Researcher: The target is the XisI protein from Bacteroidota: MAEVKKYQDIILKVLEDYKGQFKKTSKDIQALIVADKENFHYQLMWLGWDGNRHIFTVITFLSIINGKIWVQQDSTEAGIANMLVEEGIPKSDIVLGYFPSDHRALTEFAAA

The starting nanobody, numbered sequentially along its chain, is: EVQLVESGGGLVQAGGSLRLSCVASGILIRNNLMAWYRQPPGNERDWVATIVHDIILAADSVKGRFTVSRDNAKNTLYLQMNSLEPEDTATYYCWDENNQIWGQGTLVTVSS

Here is the predicted structure of the unmutated complex.
Amino acid sequence: MAEVKKYQDIILKVLEDYKGQFKKTSKDIQALIVADKENFHYQLMWLGWDGNRHIFTVITFLSIINGKIWVQQDSTEAGIANMLVEEGIPKSDIVLGYFPSDHRALTEFAAA
Amino acid sequence: EVQLVESGGGLVQAGGSLRLSCVASGILIRNNLMAWYRQPPGNERDWVATIVHDIILAADSVKGRFTVSRDNAKNTLYLQMNSLEPEDTATYYCWDENNQIWGQGTLVTVSS
Repeated sequence: MAEVKKYQDIILKVLEDYKGQFKKTSKDIQALIVADKENFHYQLMWLGWDGNRHIFTVITFLSIINGKIWVQQDSTEAGIANMLVEEGIPKSDIVLGYFPSDHRALTEFAAA
Repeated sequence: EVQLVESGGGLVQAGGSLRLSCVASGILIRNNLMAWYRQPPGNERDWVATIVHDIILAADSVKGRFTVSRDNAKNTLYLQMNSLEPEDTATYYCWDENNQIWGQGTLVTVSS
């Protein structure tokens, strides 16, 4: 559907904009976007090494499910859902997937 | 290695107050979805309150009496419990959703 394509484009823009806010933090650590456009899964992650510490961390993970954006994990400071709203996506089309379903009803975002 | 350690539990009279702490080590809890759960004796673990970004949620049974907060400089999650009732007697657990780990728990006993 056209709405799914629109939402995919917005997700990727938000991830690229957020990635771009990181100055090169270290030569051994990178922010990486991994996108499965065929199955509608999108993530931004840290990958690399901090000295002897292996860095392999999801920053945020989003899915498009039944025409809505599911925020499955979100370690961004401001909240990726808030960034999506700033781009014009209505809260009724965003699901905070990191909450159990009964907790989602306590927010202004969609329950499912 | 990640560890969450709760403290501040104890025996308190009905109507009293306690402040629980959950100190994280091995990770930073800023930006994470952090929650408090409690397990009354002989019962299942129940959700109490959650904090993530600018969102704070609390179970109906504790609304207005319990306040969740965090101090990122001390890497500590707090639960301020006021107007305690005997039904609040439970072991209280700290939960970090992003890292999928539980603390060991701290016992709160509210006497009538």

Modeller: Every structure and effect here comes from comparing computed interfaces, and none is measured.

Researcher: What does H53N do, in the binder's CDR2?

Modeller: It is predicted to be neutral. Histidine lies against target D74 and G79 and hydrogen-bonds to the T76 backbone. Asparagine keeps the bond and the G79 contact but lets go of D74, while binder V52 picks up target Y98. The smaller polar group seems to do the essential job, and the starting sequence remains the working design.

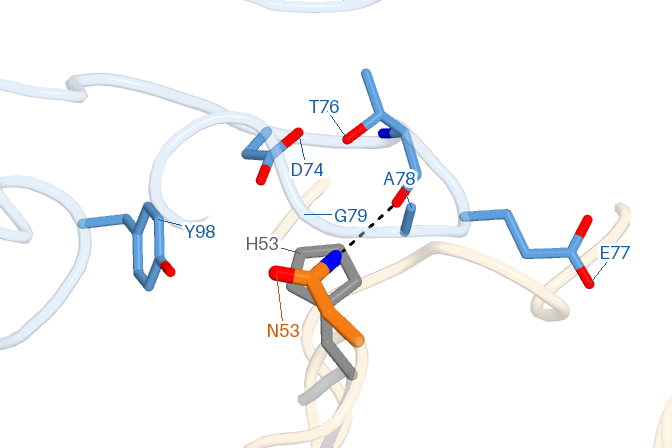
H53N near target D74, T76 and G79, with the old side chain gray, the new one orange and target residues blue. Dashes in these pictures mark polar contacts in a single prediction; the text goes by what most predictions agree on, which may be fewer bonds.

Researcher: And I55V, further along that loop?

Modeller: That gives a predicted loss. Isoleucine rests against target F99, and with valine the model cannot settle on a binding pose. Being one carbon shorter may leave it short of the aromatic ring. We keep isoleucine.

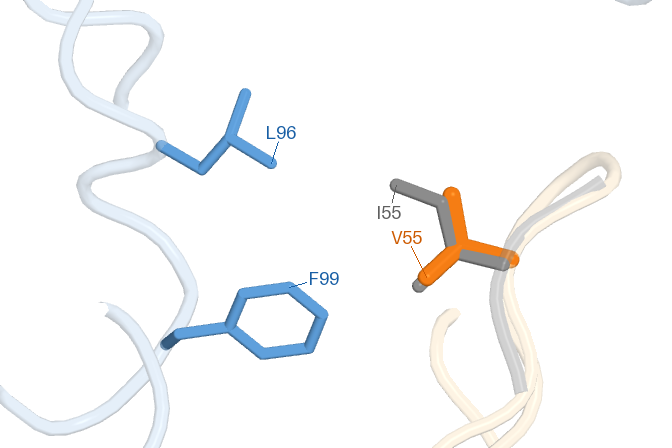
I55V beside target L96 and F99.

Researcher: How does E97W fare in CDR3?

Modeller: It is predicted to be deleterious. Glutamate only grazes target Y98, and the tryptophan candidate has no reliable pose. The double ring may be too bulky here, so the working design stands.

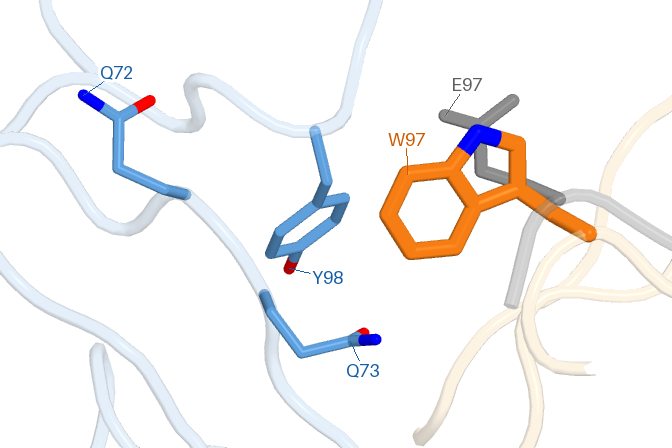
E97W with target Q72, Q73 and Y98.

Researcher: What about I55P?

Modeller: The candidate is less likely to bind, by the model, and is dropped. It has no dependable placement on the target. Proline constrains the backbone, but like valine it also lacks isoleucine's reach toward target F99, which could account for both results.

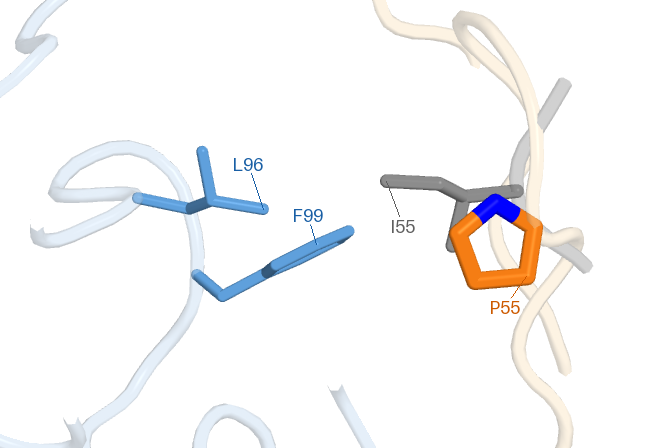
I55P beside target L96 and F99.

Researcher: And E97H?

Modeller: A predicted gain. Where glutamate brushed target Y98, histidine sits against it and hydrogen-bonds to its backbone. Binder N98 also gains a bond to the target's D74 backbone. A compact ring with polar nitrogens seems suited to supplying both surface contact and a hydrogen bond. E97H enters the working design.

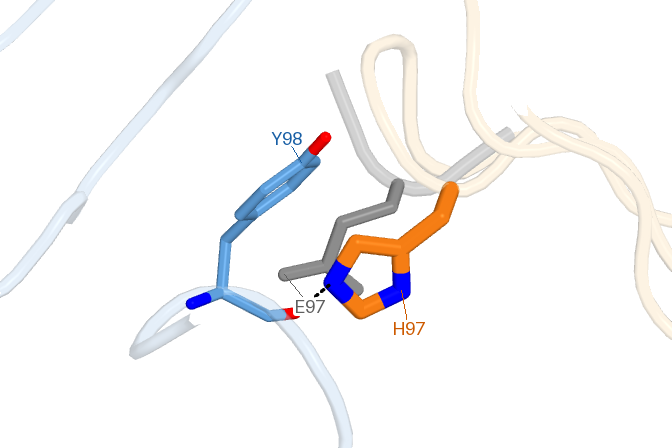
E97H next to target Y98.

Researcher: With that in place, what does H53Q do?

Modeller: Predicted affinity is much lower, so histidine stays. In the working design it bonds to the target's T76 backbone and nestles against A78 and G79, whereas glutamine yields no convincing pose. Asparagine was tolerated earlier, so an amide seems acceptable, and glutamine's longer, more flexible chain may simply misplace it.

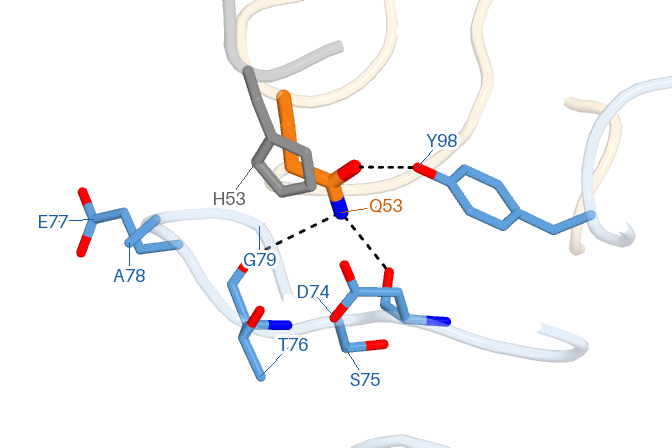
H53Q by the target loop from D74 to G79, and Y98.

Researcher: How about A58Y, in CDR2?

Modeller: It is predicted to be beneficial and is carried forward. Alanine has no consistent contact with the target, and tyrosine only skims target L106. Binder H97 even loses its close fit against target Y98, so the contacts do not explain the gain.

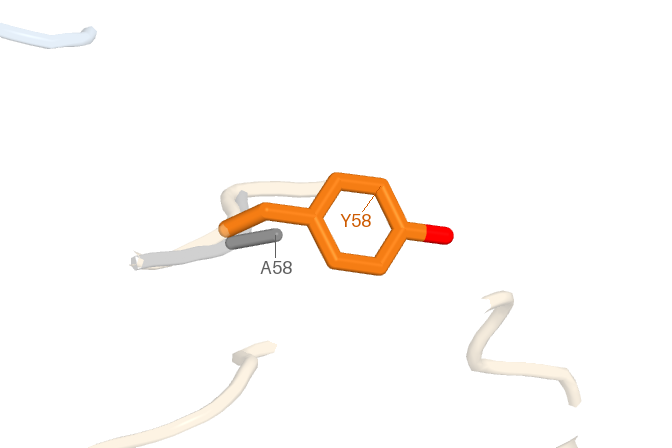
A58Y, with no target residue near enough to be drawn.

Researcher: What does H53Q do on this background?

Modeller: It brings a large predicted loss and is set aside again. Histidine holds the same target T76, A78 and G79, and glutamine again leaves the pose unresolved. The tyrosine at binder position 58 does not rescue it.

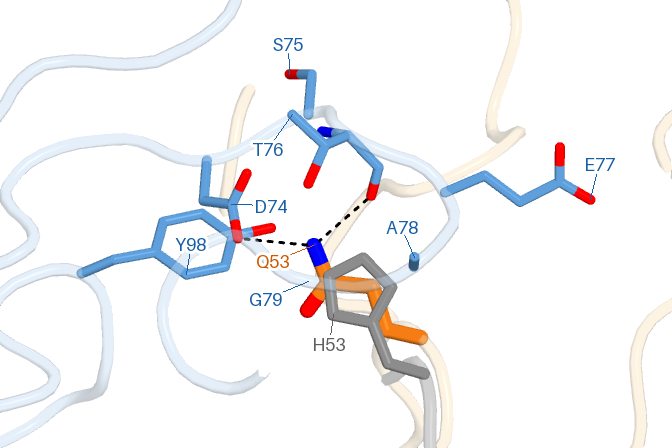
H53Q on the A58Y background, with target D74 to G79 and Y98.

Researcher: What happens with L33Q in CDR1?

Modeller: Predicted affinity is lower. Leucine lies against both target Y98 and F99, while glutamine keeps F99 and bonds to the Y98 backbone. Binder R30 and T50 gain contacts with target E77 and F99, respectively. However, binder N31 and H97 lose their bonds to the target backbone, and framework W47 leaves target L106. One new bond apparently cannot make up for disturbing this aromatic patch and its surroundings, so leucine stays.

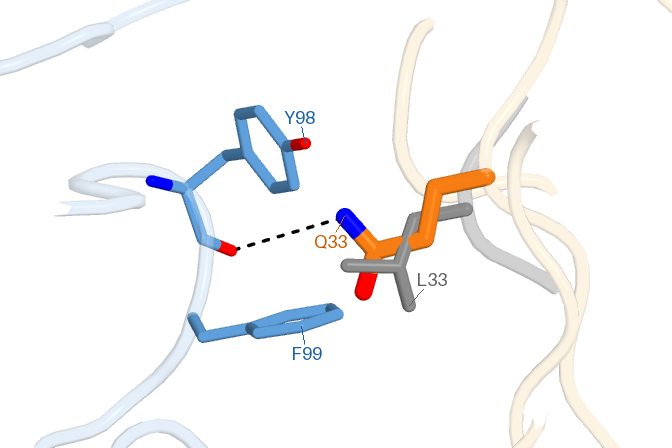
L33Q against target Y98 and F99.

Researcher: And N31I, in the same loop?

Modeller: This candidate is more likely to bind, by the model. Asparagine touches target S75, T76 and E77 and bonds to the S75 backbone. Isoleucine gives up that bond and T76 but still covers S75 and E77, and binder H97 settles back against target Y98. A polar group must shed water to form a bond, so nonpolar contact may be the better bargain here. N31I joins the working design.

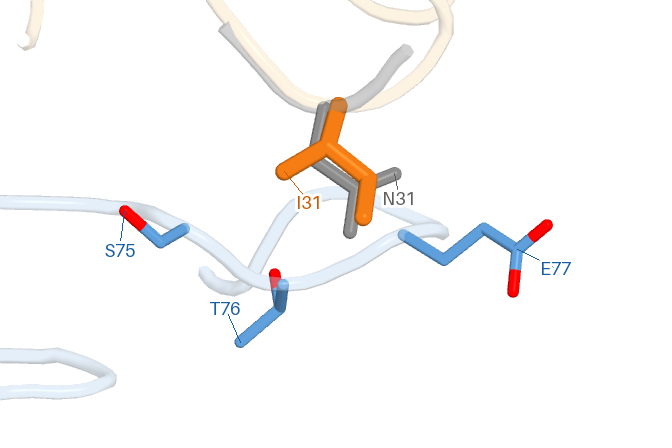
N31I alongside target S75, T76 and E77.

Researcher: What is the effect of D54T in CDR2?

Modeller: A predicted loss, so aspartate is retained. Both side chains hydrogen-bond to target N82, and the differences lie elsewhere. Binder H53 gains contact with target D74 and a bond to Y98, but CDR3 loosens: H97 slips off target Y98, and binder N98 loses its bond to the D74 backbone. That shift may be the cost.

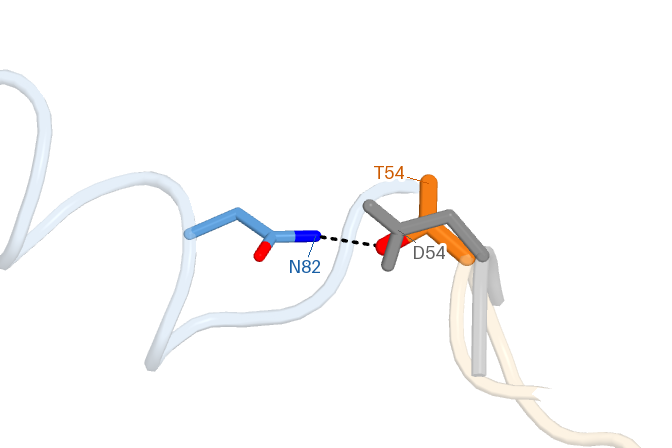
D54T near target N82.

Researcher: How does L33N compare?

Modeller: It is predicted to be strongly deleterious and is discarded. Asparagine hardly reaches target Y98 and F99, both of which leucine covers. Binder T50 gains target F99 and binder H53 gains D74, but CDR3 loses the same two contacts as with D54T. Together with L33Q, this suggests the rings favor a nonpolar partner, and that a short polar one suits them especially poorly.

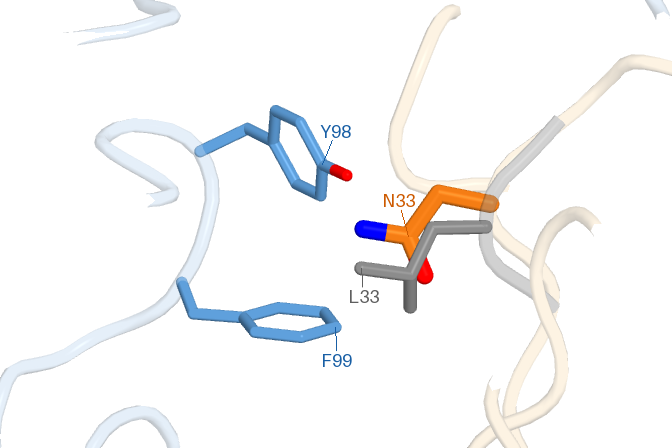
L33N against target Y98 and F99.

Researcher: What about L57F in CDR2?

Modeller: The model makes it far less likely to bind. Leucine fits among target F99, L106 and T107, and with phenylalanine no trustworthy pose emerges. Both are hydrophobic, so shape is the likely problem, with the rigid ring too large for the space. The working design is unchanged.

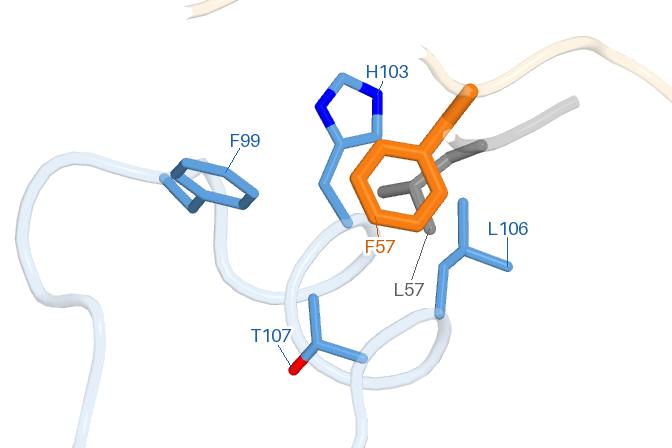
L57F among target F99, H103, L106 and T107.

Researcher: And R30E in CDR1?

Modeller: There is a large predicted loss. Arginine lies along target E77 and forms a salt bridge with it. Glutamate puts a negative charge beside that negative charge, presumably turning attraction into repulsion, and binder H97 also loses its fit against target Y98. Arginine stays.

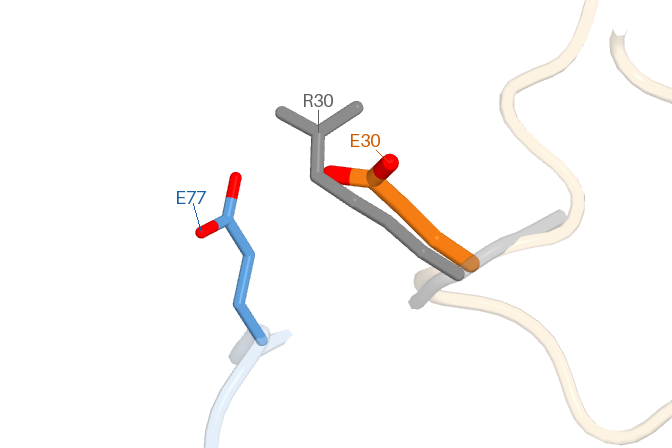
R30E facing target E77.

Researcher: What does H97F do?

Modeller: Predicted affinity falls. Histidine both touches target Y98 and bonds to its backbone, whereas phenylalanine, with no polar atoms in its ring, contacts target P100 instead. Binder W47 and T50 gain bonds to target H103, but binder N98 loses its bond to the D74 backbone. With the tryptophan result, this suggests an aromatic ring alone is not enough, so we keep histidine.

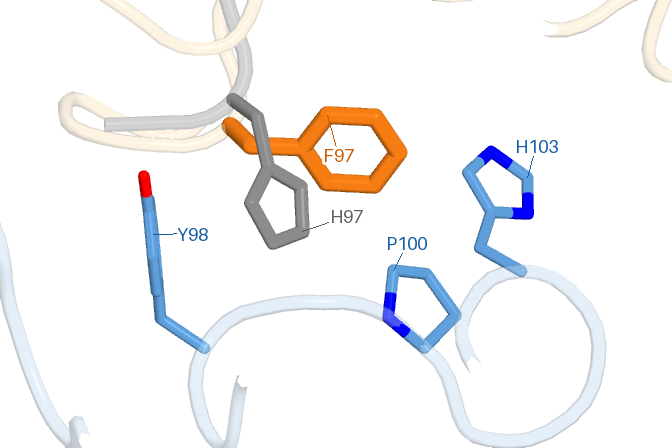
H97F with target Y98, P100 and H103.

Researcher: How does L57M fare?

Modeller: It is predicted to be highly deleterious and is not kept. Methionine retains leucine's contacts with target F99 and L106 but trades T107 for H103. Binder T50 gains contact and a bond with target H103, while binder N98 loses its bond to S75. As with phenylalanine, hydrophobicity seems insufficient without leucine's compact, branched shape.

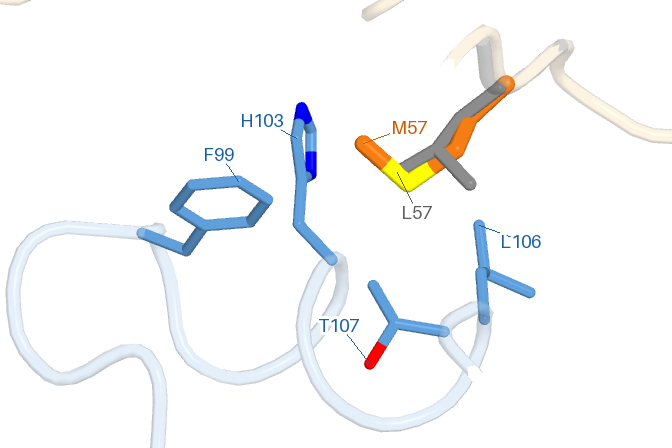
L57M among target F99, H103, L106 and T107.

Researcher: And V52H in CDR2?

Modeller: By the model, it is less likely to bind, so valine stays. Valine sits against target F99. Histidine abandons that ring for target Y98 and D74, bonding to the former and to the latter's backbone. Meanwhile binder H97 loses its fit against Y98, and binder N98 its D74 bond. The new contacts appear to displace those CDR3 already made.

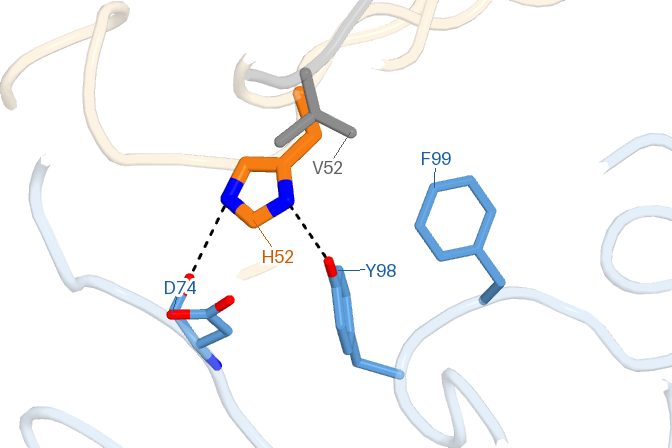
V52H with target D74, Y98 and F99.

Researcher: Which design comes out best overall?

Modeller: The working design with N31I/A58Y/E97H, which has a confidently modelled interface and much higher predicted affinity than the start: EVQLVESGGGLVQAGGSLRLSCVASGILIRINLMAWYRQPPGNERDWVATIVHDIILYADSVKGRFTVSRDNAKNTLYLQMNSLEPEDTATYYCWDHNNQIWGQGTLVTVSS

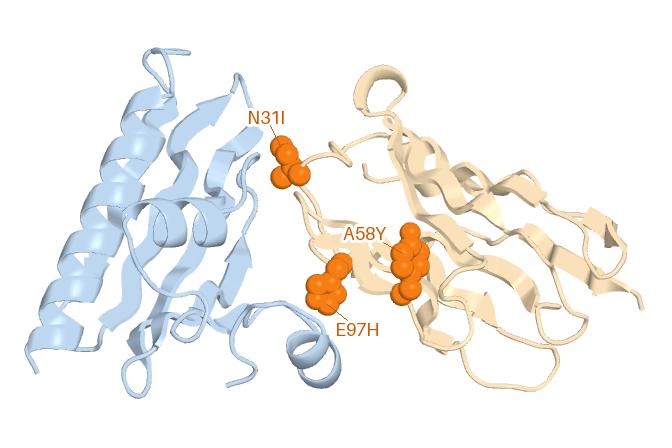
The whole final complex, with the target pale blue, the binder pale orange and side chains that differ from the start as orange spheres.

Researcher: So what does this target want from a binder?

Modeller: The predictions favor aliphatic side chains around target F99, supplied by binder L33, V52, I55 and L57. L33 also covers target Y98, while L57 and framework W47 meet target L106. Tyrosine is favored over alanine at binder position 58, for unclear reasons.

Along the target loop from D74 to G79, they favor a positive charge at binder position 30 opposite E77, nonpolar isoleucine at 31, and a compact hydrogen-bonding residue at 53, histidine or possibly asparagine. Binder D54 bonds to target N82. In CDR3, H97 bonds to the target's Y98 backbone, and binder N98 to S75 and the D74 backbone.

They argue against polar replacements at binder positions 33 and 52, less reach at 55, reshaping 57, glutamine at 53, threonine at 54, larger hydrophobic rings at 97 and a negative charge at 30. An added hydrogen bond is no sure predicted gain, particularly when the CDR3 contacts weaken as it forms.